# Shaping a minibinder against an anti-sigma factor antagonist

The surface to be covered, on an anti-sigma factor antagonist from a candidate division KSB1 bacterium, is built mostly from helices, with loops and a little strand alongside. It offers aromatic and aliphatic side chains, small serines, and charges of both signs. Our binder has 67 residues and meets it with an opening loop and two helices. All structures here are computed models, and the binding outcomes are predictions drawn from them, not measurements.

Target sequence: MQLIANTAEGITTLNLHGKLDSFTSNRLQEELLGLLVEGARKVIVDFSQVDYISSAGIRVFYVAAQRLEEISGRMVFCALPPHVKKIFDIVDMSSEFKIFATPGEAFRHLREEVS

Starting binder: MSFLKYSPEVKELIFKRLDAAAEIDEELEIELRESGDEEERKELEREIEALHEAFGAFMREIKRENQ

Here is the predicted structure of the unmutated complex.
Amino acid sequence: MQLIANTAEGITTLNLHGKLDSFTSNRLQEELLGLLVEGARKVIVDFSQVDYISSAGIRVFYVAAQRLEEISGRMVFCALPPHVKKIFDIVDMSSEFKIFATPGEAFRHLREEVS
Amino acid sequence: MSFLKYSPEVKELIFKRLDAAAEIDEELEIELRESGDEEERKELEREIEALHEAFGAFMREIKRENQ
């Protein structure tokens, strides 16, 4: 599992690679929360290179969402591969978070949102 | 966005359920990695899917009760 972060116009895009499971979730959480400590407030999580997500991976994003609420930030998802989208639908994560087809759509959404 | 609208008490319930699911998920993932038997792996994958379905059902109930 690898995380690459890029920031433009105050919006941080996280490109995640590989599997988000019990073997990788602690590192994912540390890296994601570390970005929030460093000042990230508007976050796009790009799933285009994600192969799988488990309950441990899902938990990381609920933790991050709560932390972002505490600091008036926002998090959205984009580019879910079909099999990851199926998991998001099964666990009803699709109704709890905003999900965009592309990073461009996610970026435009966050740029237009009033904090 | 819906998650952010729940009360602290409801959020705590969601996290408690996620903690439990993540623990079970870890156990099943370890067994899946160590399994050499195709039927055992298939059964473990069904158990993982059932875990996801159970969490989904829980979340739909939370949403229904807390709009």

Each mutant is compared with the baseline, the best design so far, and its swaps are carried forward only if it becomes the new baseline. Residues belong to the binder unless marked as the target's.

## The helices and the opening loop

Problem: Does swapping leucine 18 to methionine and glutamate 29 to lysine improve the fit to the target?

Solution: No, predicted binding is far worse, and no reliable complex emerges. In the baseline's first helix, Leu18 rests against target Arg59 and Tyr62, while Glu29 hydrogen-bonds to target Ser22 and Ser54. Lysine might seem to suit the nearby target Asp21, but it cannot accept hydrogen bonds as glutamate does. Either swap could be responsible.

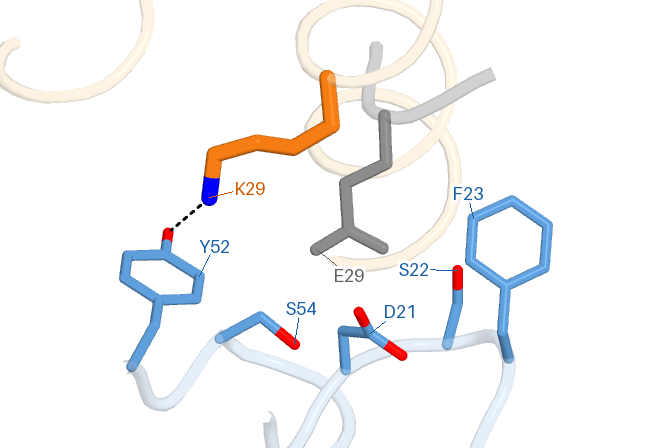
Glutamate 29 to lysine, with the old side chain gray, the new one orange, and target residues, including Asp21, Ser22 and Ser54, blue. Here and below, any dashes link polar atoms that lie close in one sampled model; the discussion ignores those that don't recur across predictions.

Problem: Estimate whether phenylalanine 15 to methionine with glutamate 53 to aspartate improves, impairs or maintains binding.

Solution: It likely maintains predicted binding. Met15 keeps the ring's contacts with target Tyr62 and Gln66 but misses target Val63. On the second helix, the shorter Asp53 only grazes target Ile90, whose backbone gains a hydrogen bond from Arg60. Small losses and gains may cancel.

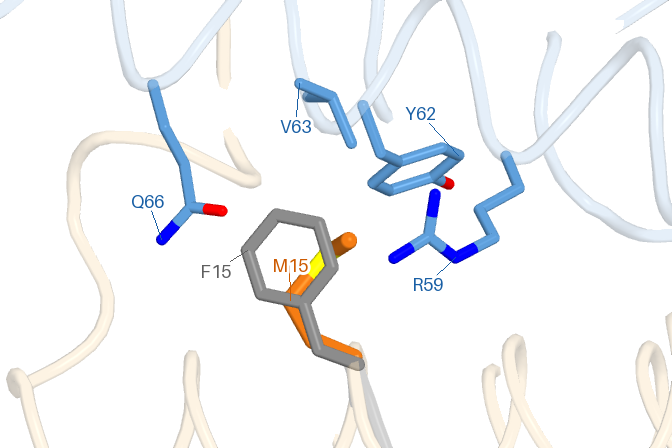
Phenylalanine 15 to methionine, beside target Tyr62, Val63 and Gln66.

Problem: Is binding worse or better with leucine 4 to glutamate, arginine 33 to lysine and isoleucine 48 to threonine?

Solution: Neither; the prediction hardly moves. In the loop, Glu4 lies against target Glu69 as leucine does, despite their like charges. Lys33 takes over arginine's contact with target Phe23, and position 48 remains marginal.

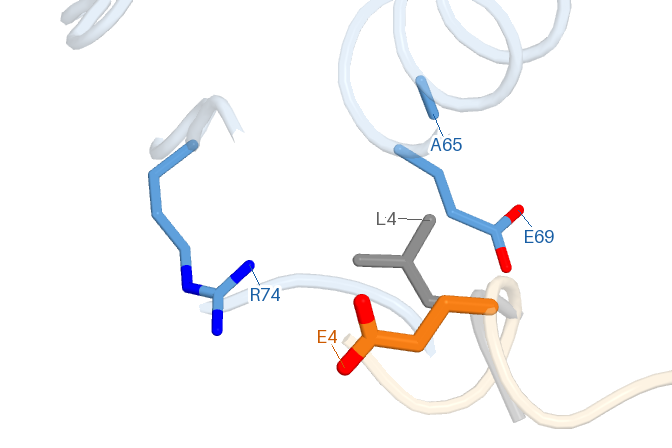
Leucine 4 to glutamate, near target Ala65, Glu69 and Arg74.

Problem: What happens to binding if we go with methionine 1 to aspartate and alanine 22 to leucine?

Solution: It gets much weaker in the model. Ala22 sits against target Ser55 and Ala56, whereas the bulkier leucine meets target Ser54, Ser55 and Ile87, and the binder shifts. Asp1 loses Met1's backbone hydrogen bond to target Glu96 and brings negative charge near target Glu69 and Glu96. Some new contacts form, but Lys11 and Tyr6 lose their bonds to those glutamates. Crowding and repulsion are both plausible causes.

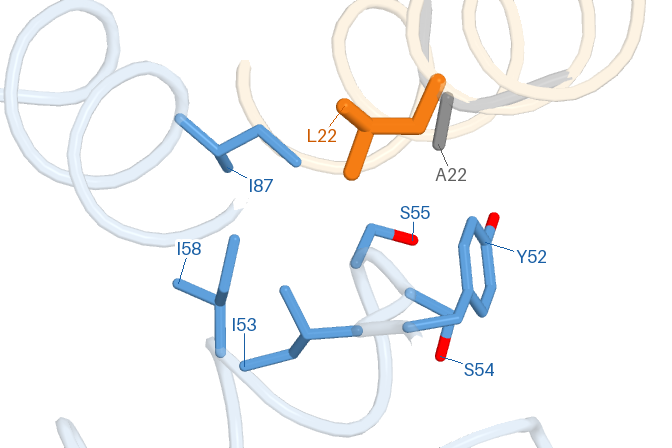
Alanine 22 to leucine near target Ser54, Ser55 and Ile87, with the old binder laid onto the new pose.

Problem: Would the binder bind better or worse after phenylalanine 15 to valine and glycine 56 to arginine?

Solution: Far worse, by prediction, with no dependable placement on the target. Valine may be too short to replace Phe15 against target Tyr62, Val63 and Gln66. Gly56 just brushes target Ile90, Val91 and Asp92, where arginine may lack room.

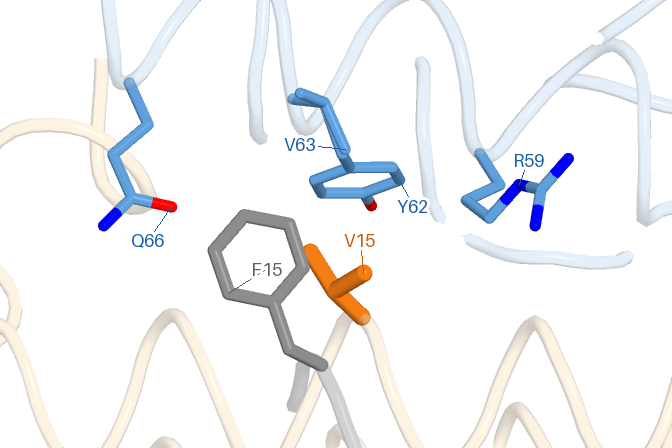
Phenylalanine 15 to valine, with target Tyr62, Val63 and Gln66.

Problem: With isoleucine 30 to leucine and glutamate 49 to leucine, does the binder become less sticky?

Solution: No, it is predicted to be about equally sticky. Leu30 offers target Phe23 much the same hydrocarbon surface as isoleucine. Position 49 scarcely reaches target Ile90 with either side chain, so its added hydrophobicity probably goes unused.

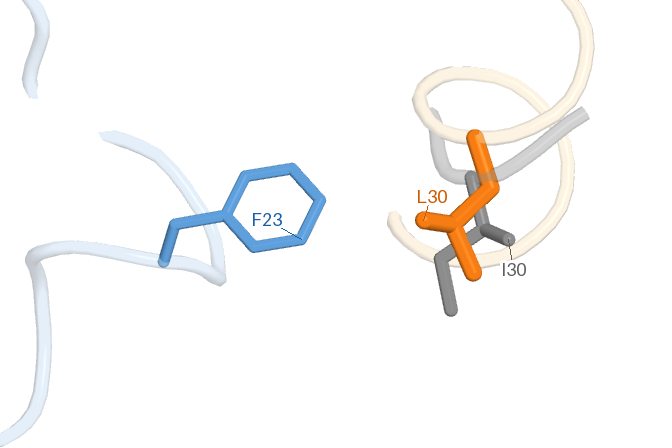
Isoleucine 30 to leucine, beside target Phe23.

## The two ends of the binder

Problem: Does phenylalanine 3 to glutamine with lysine 63 to arginine improve complementarity?

Solution: Yes, predicted binding improves, and both swaps enter the baseline. Phe3 contacts target Tyr62 and Glu96; Gln3 instead hydrogen-bonds to the backbone of target Met75 and nestles against that residue and target Phe97. Leu4 now covers target Tyr62. Late in the second helix, Arg63 keeps lysine's salt bridge to target Asp92 and trades a hydrogen bond to target Ser95 for a bridge to target Glu96. Arginine's broad charged group seems suited to spanning these acids, though neither swap is tested alone.

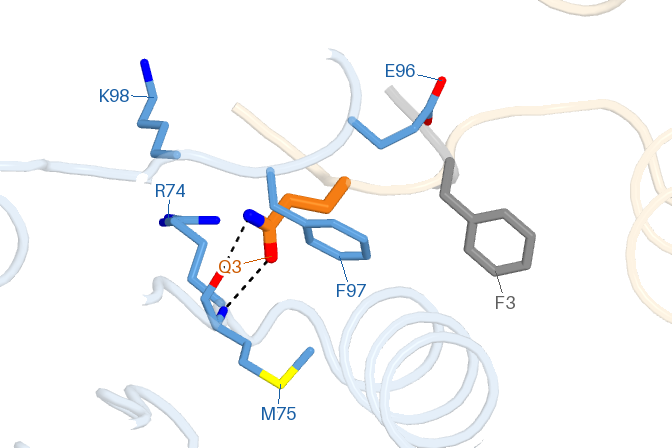
Phenylalanine 3 to glutamine near target Met75, Glu96 and Phe97, with the old binder laid onto the new pose.

Problem: Should methionine 1 to isoleucine with arginine 63 to methionine improve, impair or maintain binding?

Solution: It is expected to impair binding. Met63 touches target Ser95 but has no charge to pair with target Asp92 and Glu96. Ile1 gains a contact with target Lys98, apparently too little to compensate.

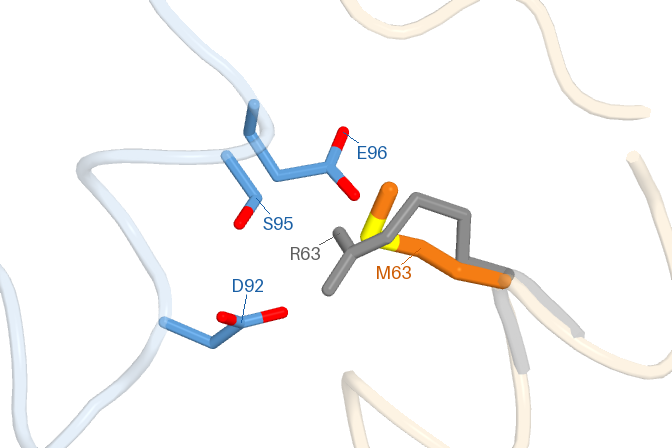
Arginine 63 to methionine, with target Asp92, Ser95 and Glu96.

Problem: Is binding worse or better with methionine 1 to serine, glutamate 49 to arginine and arginine 60 to tyrosine?

Solution: Neither; computed binding is similar. Ser1 turns a faint contact with target Arg74 into a hydrogen bond. Arg49 reaches target Ile90 but approaches the like charge of target Lys86, and Tyr60 largely gives up arginine's contact with target Asp92. These changes may offset one another.

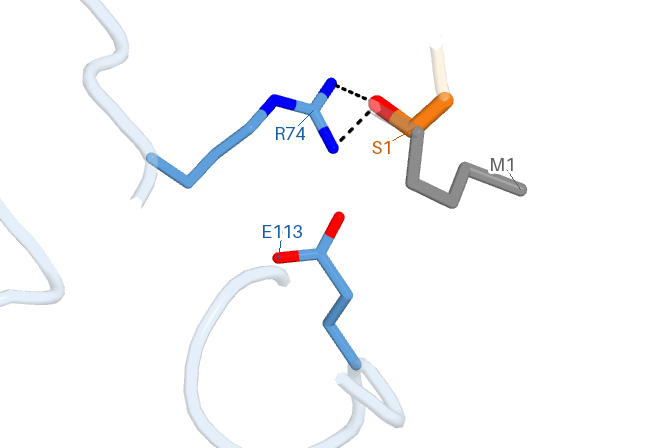
Methionine 1 to serine, near target Arg74 and Glu113.

## The middle of the interface

Problem: What happens if we go with leucine 18 to glutamine and methionine 59 to lysine?

Solution: Predicted binding gets much weaker, and the model finds no trustworthy pose. Leu18, against target Arg59 and Tyr62, and Met59, against target Glu96, both give way to polar side chains that may be costly to bury. Even methionine at 18 accompanies a large loss, so leucine's shape may matter, although both mutants carry another swap.

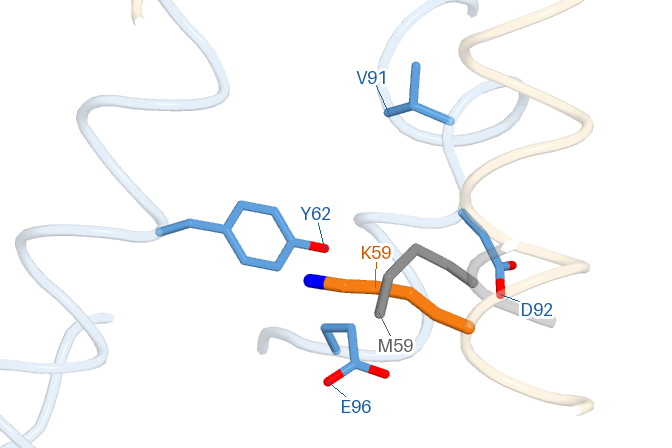
Methionine 59 to lysine near target Tyr62, Val91 and Glu96, with the mutant laid onto the baseline's pose.

Problem: Would binding be better or worse after leucine 4 to phenylalanine, alanine 22 to valine and histidine 52 to phenylalanine?

Solution: Neither; it is expected to be similar. Phe4 keeps leucine's partners, target Tyr62, Ala65 and Gln66. Val22 extends alanine's contact with target Ala56 to target Ser55 and Arg59. Phe52 retains histidine's contact with target Val91 and adds target Ser54, Ser55 and Ile87. The contacts do not explain why this extra packing brings no gain.

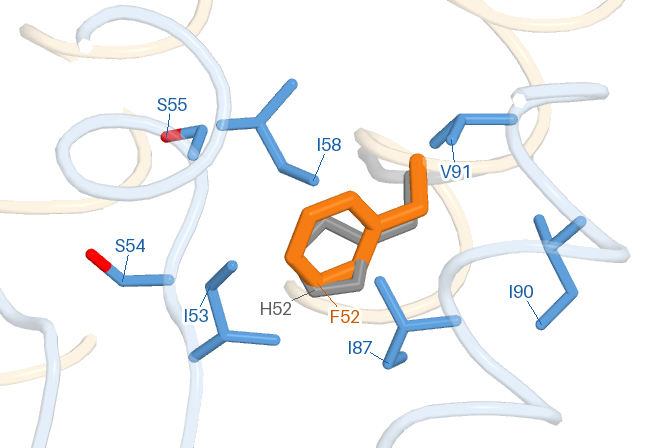
Histidine 52 to phenylalanine, among target Ser54, Ser55, Ile87 and Val91.

Problem: With glutamate 26 to glutamine, leucine 51 to aspartate and phenylalanine 55 to tyrosine, is the binder less sticky?

Solution: Yes, less sticky in the model. Gln26 still meets target Ser22, but Tyr55 leans on target Val91, whereas Phe55 leans on target Tyr62. Position 51 hardly contacts the target either way, yet aspartate favors a helix much less than leucine does. The cost could lie within the binder or in accommodating tyrosine's hydroxyl.

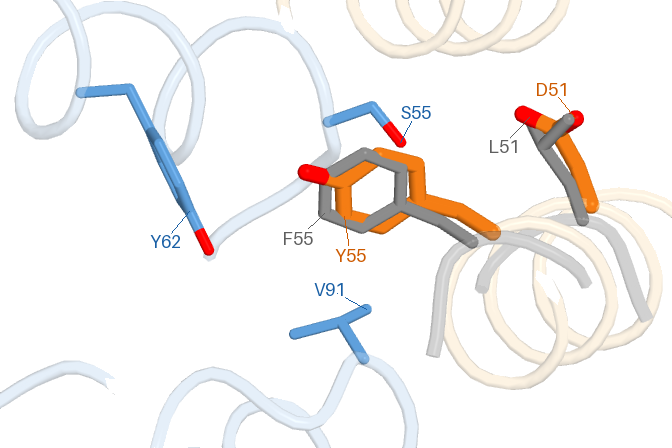
Phenylalanine 55 to tyrosine and leucine 51 to aspartate, with target Ser55, Tyr62 and Val91.

Problem: Does phenylalanine 55 to methionine with arginine 63 to phenylalanine improve the fit?

Solution: No, predicted binding worsens. Phe63 cannot form arginine's salt bridges to target Asp92 and Glu96. Met55 contacts target Val91 in place of target Tyr62, which also loses Ile14. The missing charge pairing is a likely contributor, and altered packing may add to it.

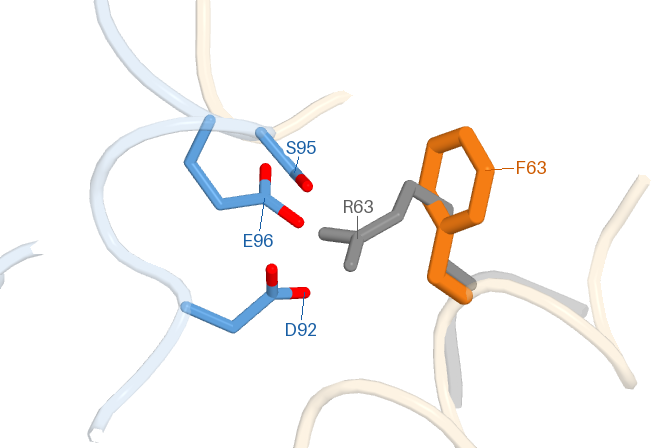
Arginine 63 to phenylalanine, beside target Asp92, Ser95 and Glu96.

## The serine patch and the rims

Problem: Estimate whether glutamate 29 to asparagine with arginine 33 to asparagine improves, impairs or maintains binding.

Solution: It likely maintains modeled binding. Asn29 gives up the hydrogen bonds to target Ser22 and Ser54, and Asn33 lets go of target Phe23. This end of the first helix may contribute little, or relief of repulsion from target Asp21 may balance the losses. Lost hydrogen bonds alone therefore seem unlikely to explain the earlier Lys29 mutant.

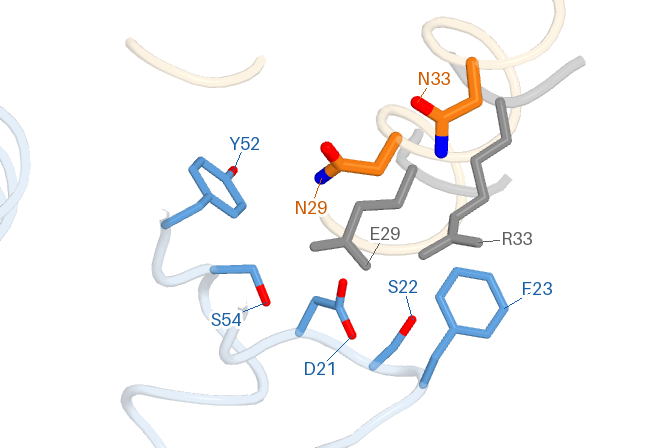
Glutamate 29 to asparagine and arginine 33 to asparagine, near target Asp21, Ser22, Phe23 and Ser54.

Problem: Is binding worse or better with lysine 11 to serine, aspartate 25 to proline and glutamate 26 to isoleucine?

Solution: Far worse, the prediction says, and no credible complex results. In the baseline, Lys11 bonds to target Gln66 and Glu69, Asp25 hydrogen-bonds to the backbone and side chain of target Ser55, and Glu26 touches target Ser22. Serine lacks lysine's reach and charge, while proline removes a hydrogen-bond acceptor and tends to break helices. We cannot separate these possible causes.

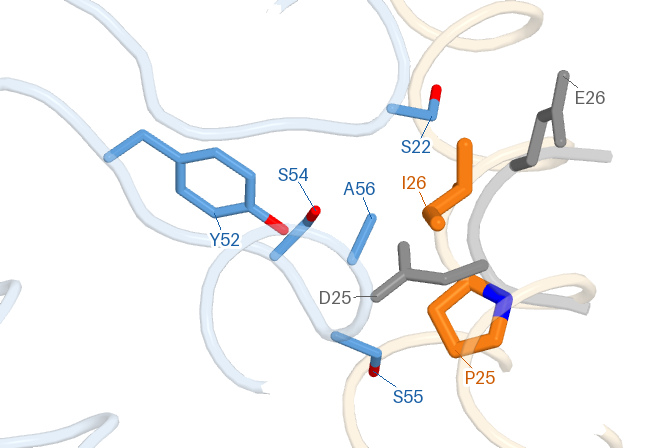
Glutamate 26 to isoleucine and aspartate 25 to proline near target Ser22 and Ser55, with the mutant laid onto the baseline's pose.

Problem: What happens with just leucine 4 to phenylalanine and histidine 52 to phenylalanine?

Solution: Very little; predicted binding is roughly unchanged. Phe4 again keeps leucine's partners, and Phe52 again spreads from target Val91 to target Ser54, Ser55 and Ile87. Lost packing by Gln3, Ile14 and Arg60 may offset this. The matching result with Val22 present suggests that valine there is about neutral.

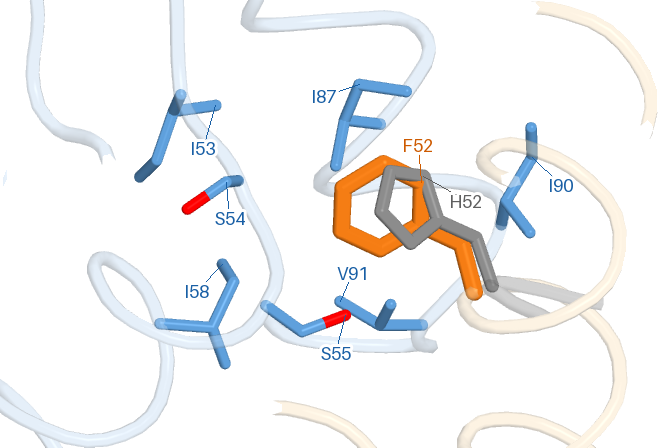
Histidine 52 to phenylalanine, with target Ser54, Ser55, Ile87 and Val91.

Problem: Would the binder bind better or worse after alanine 22 to serine and arginine 63 to leucine?

Solution: Worse, according to the model. Ser22 keeps alanine's contact with target Ala56 and adds a hydrogen bond to its backbone. Leu63, however, abandons the salt bridges to target Asp92 and Glu96. Every uncharged replacement tried at 63 accompanies a loss, which points toward a need for positive charge.

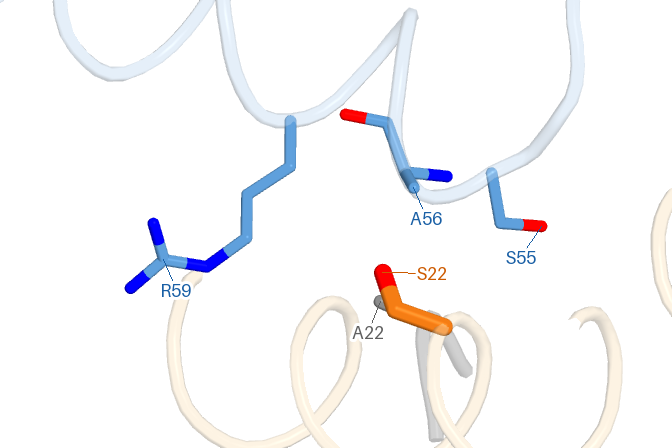
Alanine 22 to serine, beside target Ser55, Ala56 and Arg59.

Problem: With leucine 4 to phenylalanine, alanine 21 to aspartate and isoleucine 30 to glutamine, does the binder become less sticky?

Solution: No, it is predicted to be stickier, and this mutant becomes the baseline. Phe4 covers target Tyr62, Ala65 and Gln66 as leucine does. Binder position 21 still only skims target Ser55, and Gln30 releases target Phe23. Elsewhere, Phe55 gains target Val91, Ile14 loses target Tyr62, and Glu29 no longer sits near the like charge of target Asp21. The direct contacts do not explain the gain, and Phe4 also appears in neutral mutants, so no single swap earns the credit.

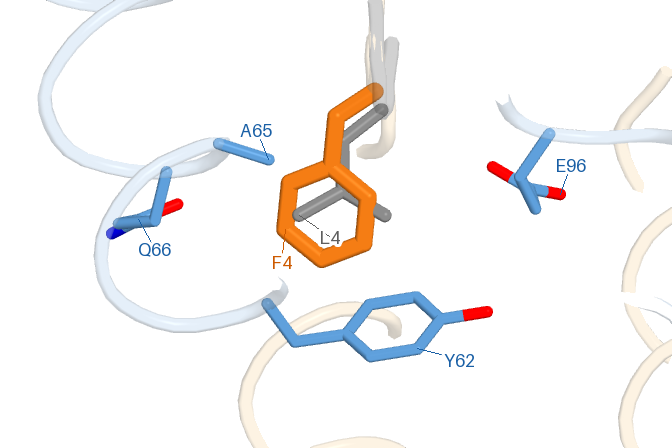
Leucine 4 to phenylalanine, near target Tyr62, Ala65 and Gln66.

## The whole interface

This baseline is the best design overall, with a confidently modeled interface and better predicted binding than the start. It carries phenylalanine 3 to glutamine, leucine 4 to phenylalanine, alanine 21 to aspartate, isoleucine 30 to glutamine and lysine 63 to arginine.

Final binder: MSQFKYSPEVKELIFKRLDADAEIDEELEQELRESGDEEERKELEREIEALHEAFGAFMREIRRENQ

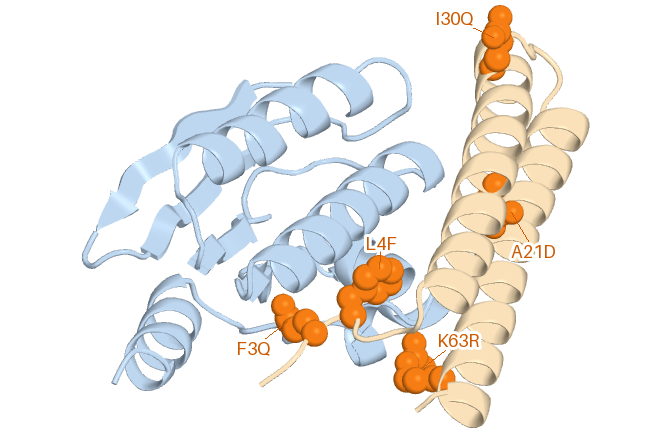
The final complex, with the target pale blue, the binder pale orange, and side chains that differ from the start as orange spheres.

What does this target want? The predictions favor hydrophobic cover around target Tyr62 and Val91, supplied by Phe4, Phe15, Leu18 and Phe55, with Met59 nearby. They also favor positive charge at 63, where arginine spans target Asp92 and Glu96. The favored design adds polar partners: Gln3 for the backbone of target Met75, Lys11 for target Glu69, Asp19 for target Arg59 and Asp25 for target Ser55. Position 22 accepts alanine or valine, while positions 30, 33, 49 and 52 appear tolerant.

Because the swaps come in groups, the warnings are inferences. The predictions disfavor an uncharged residue at 63, replacing Leu18 or Phe55, and polar groups in the hydrophobic middle. They also suggest caution with aspartate at 1, valine at 15, bulk at 22 or 56, and proline within the first helix.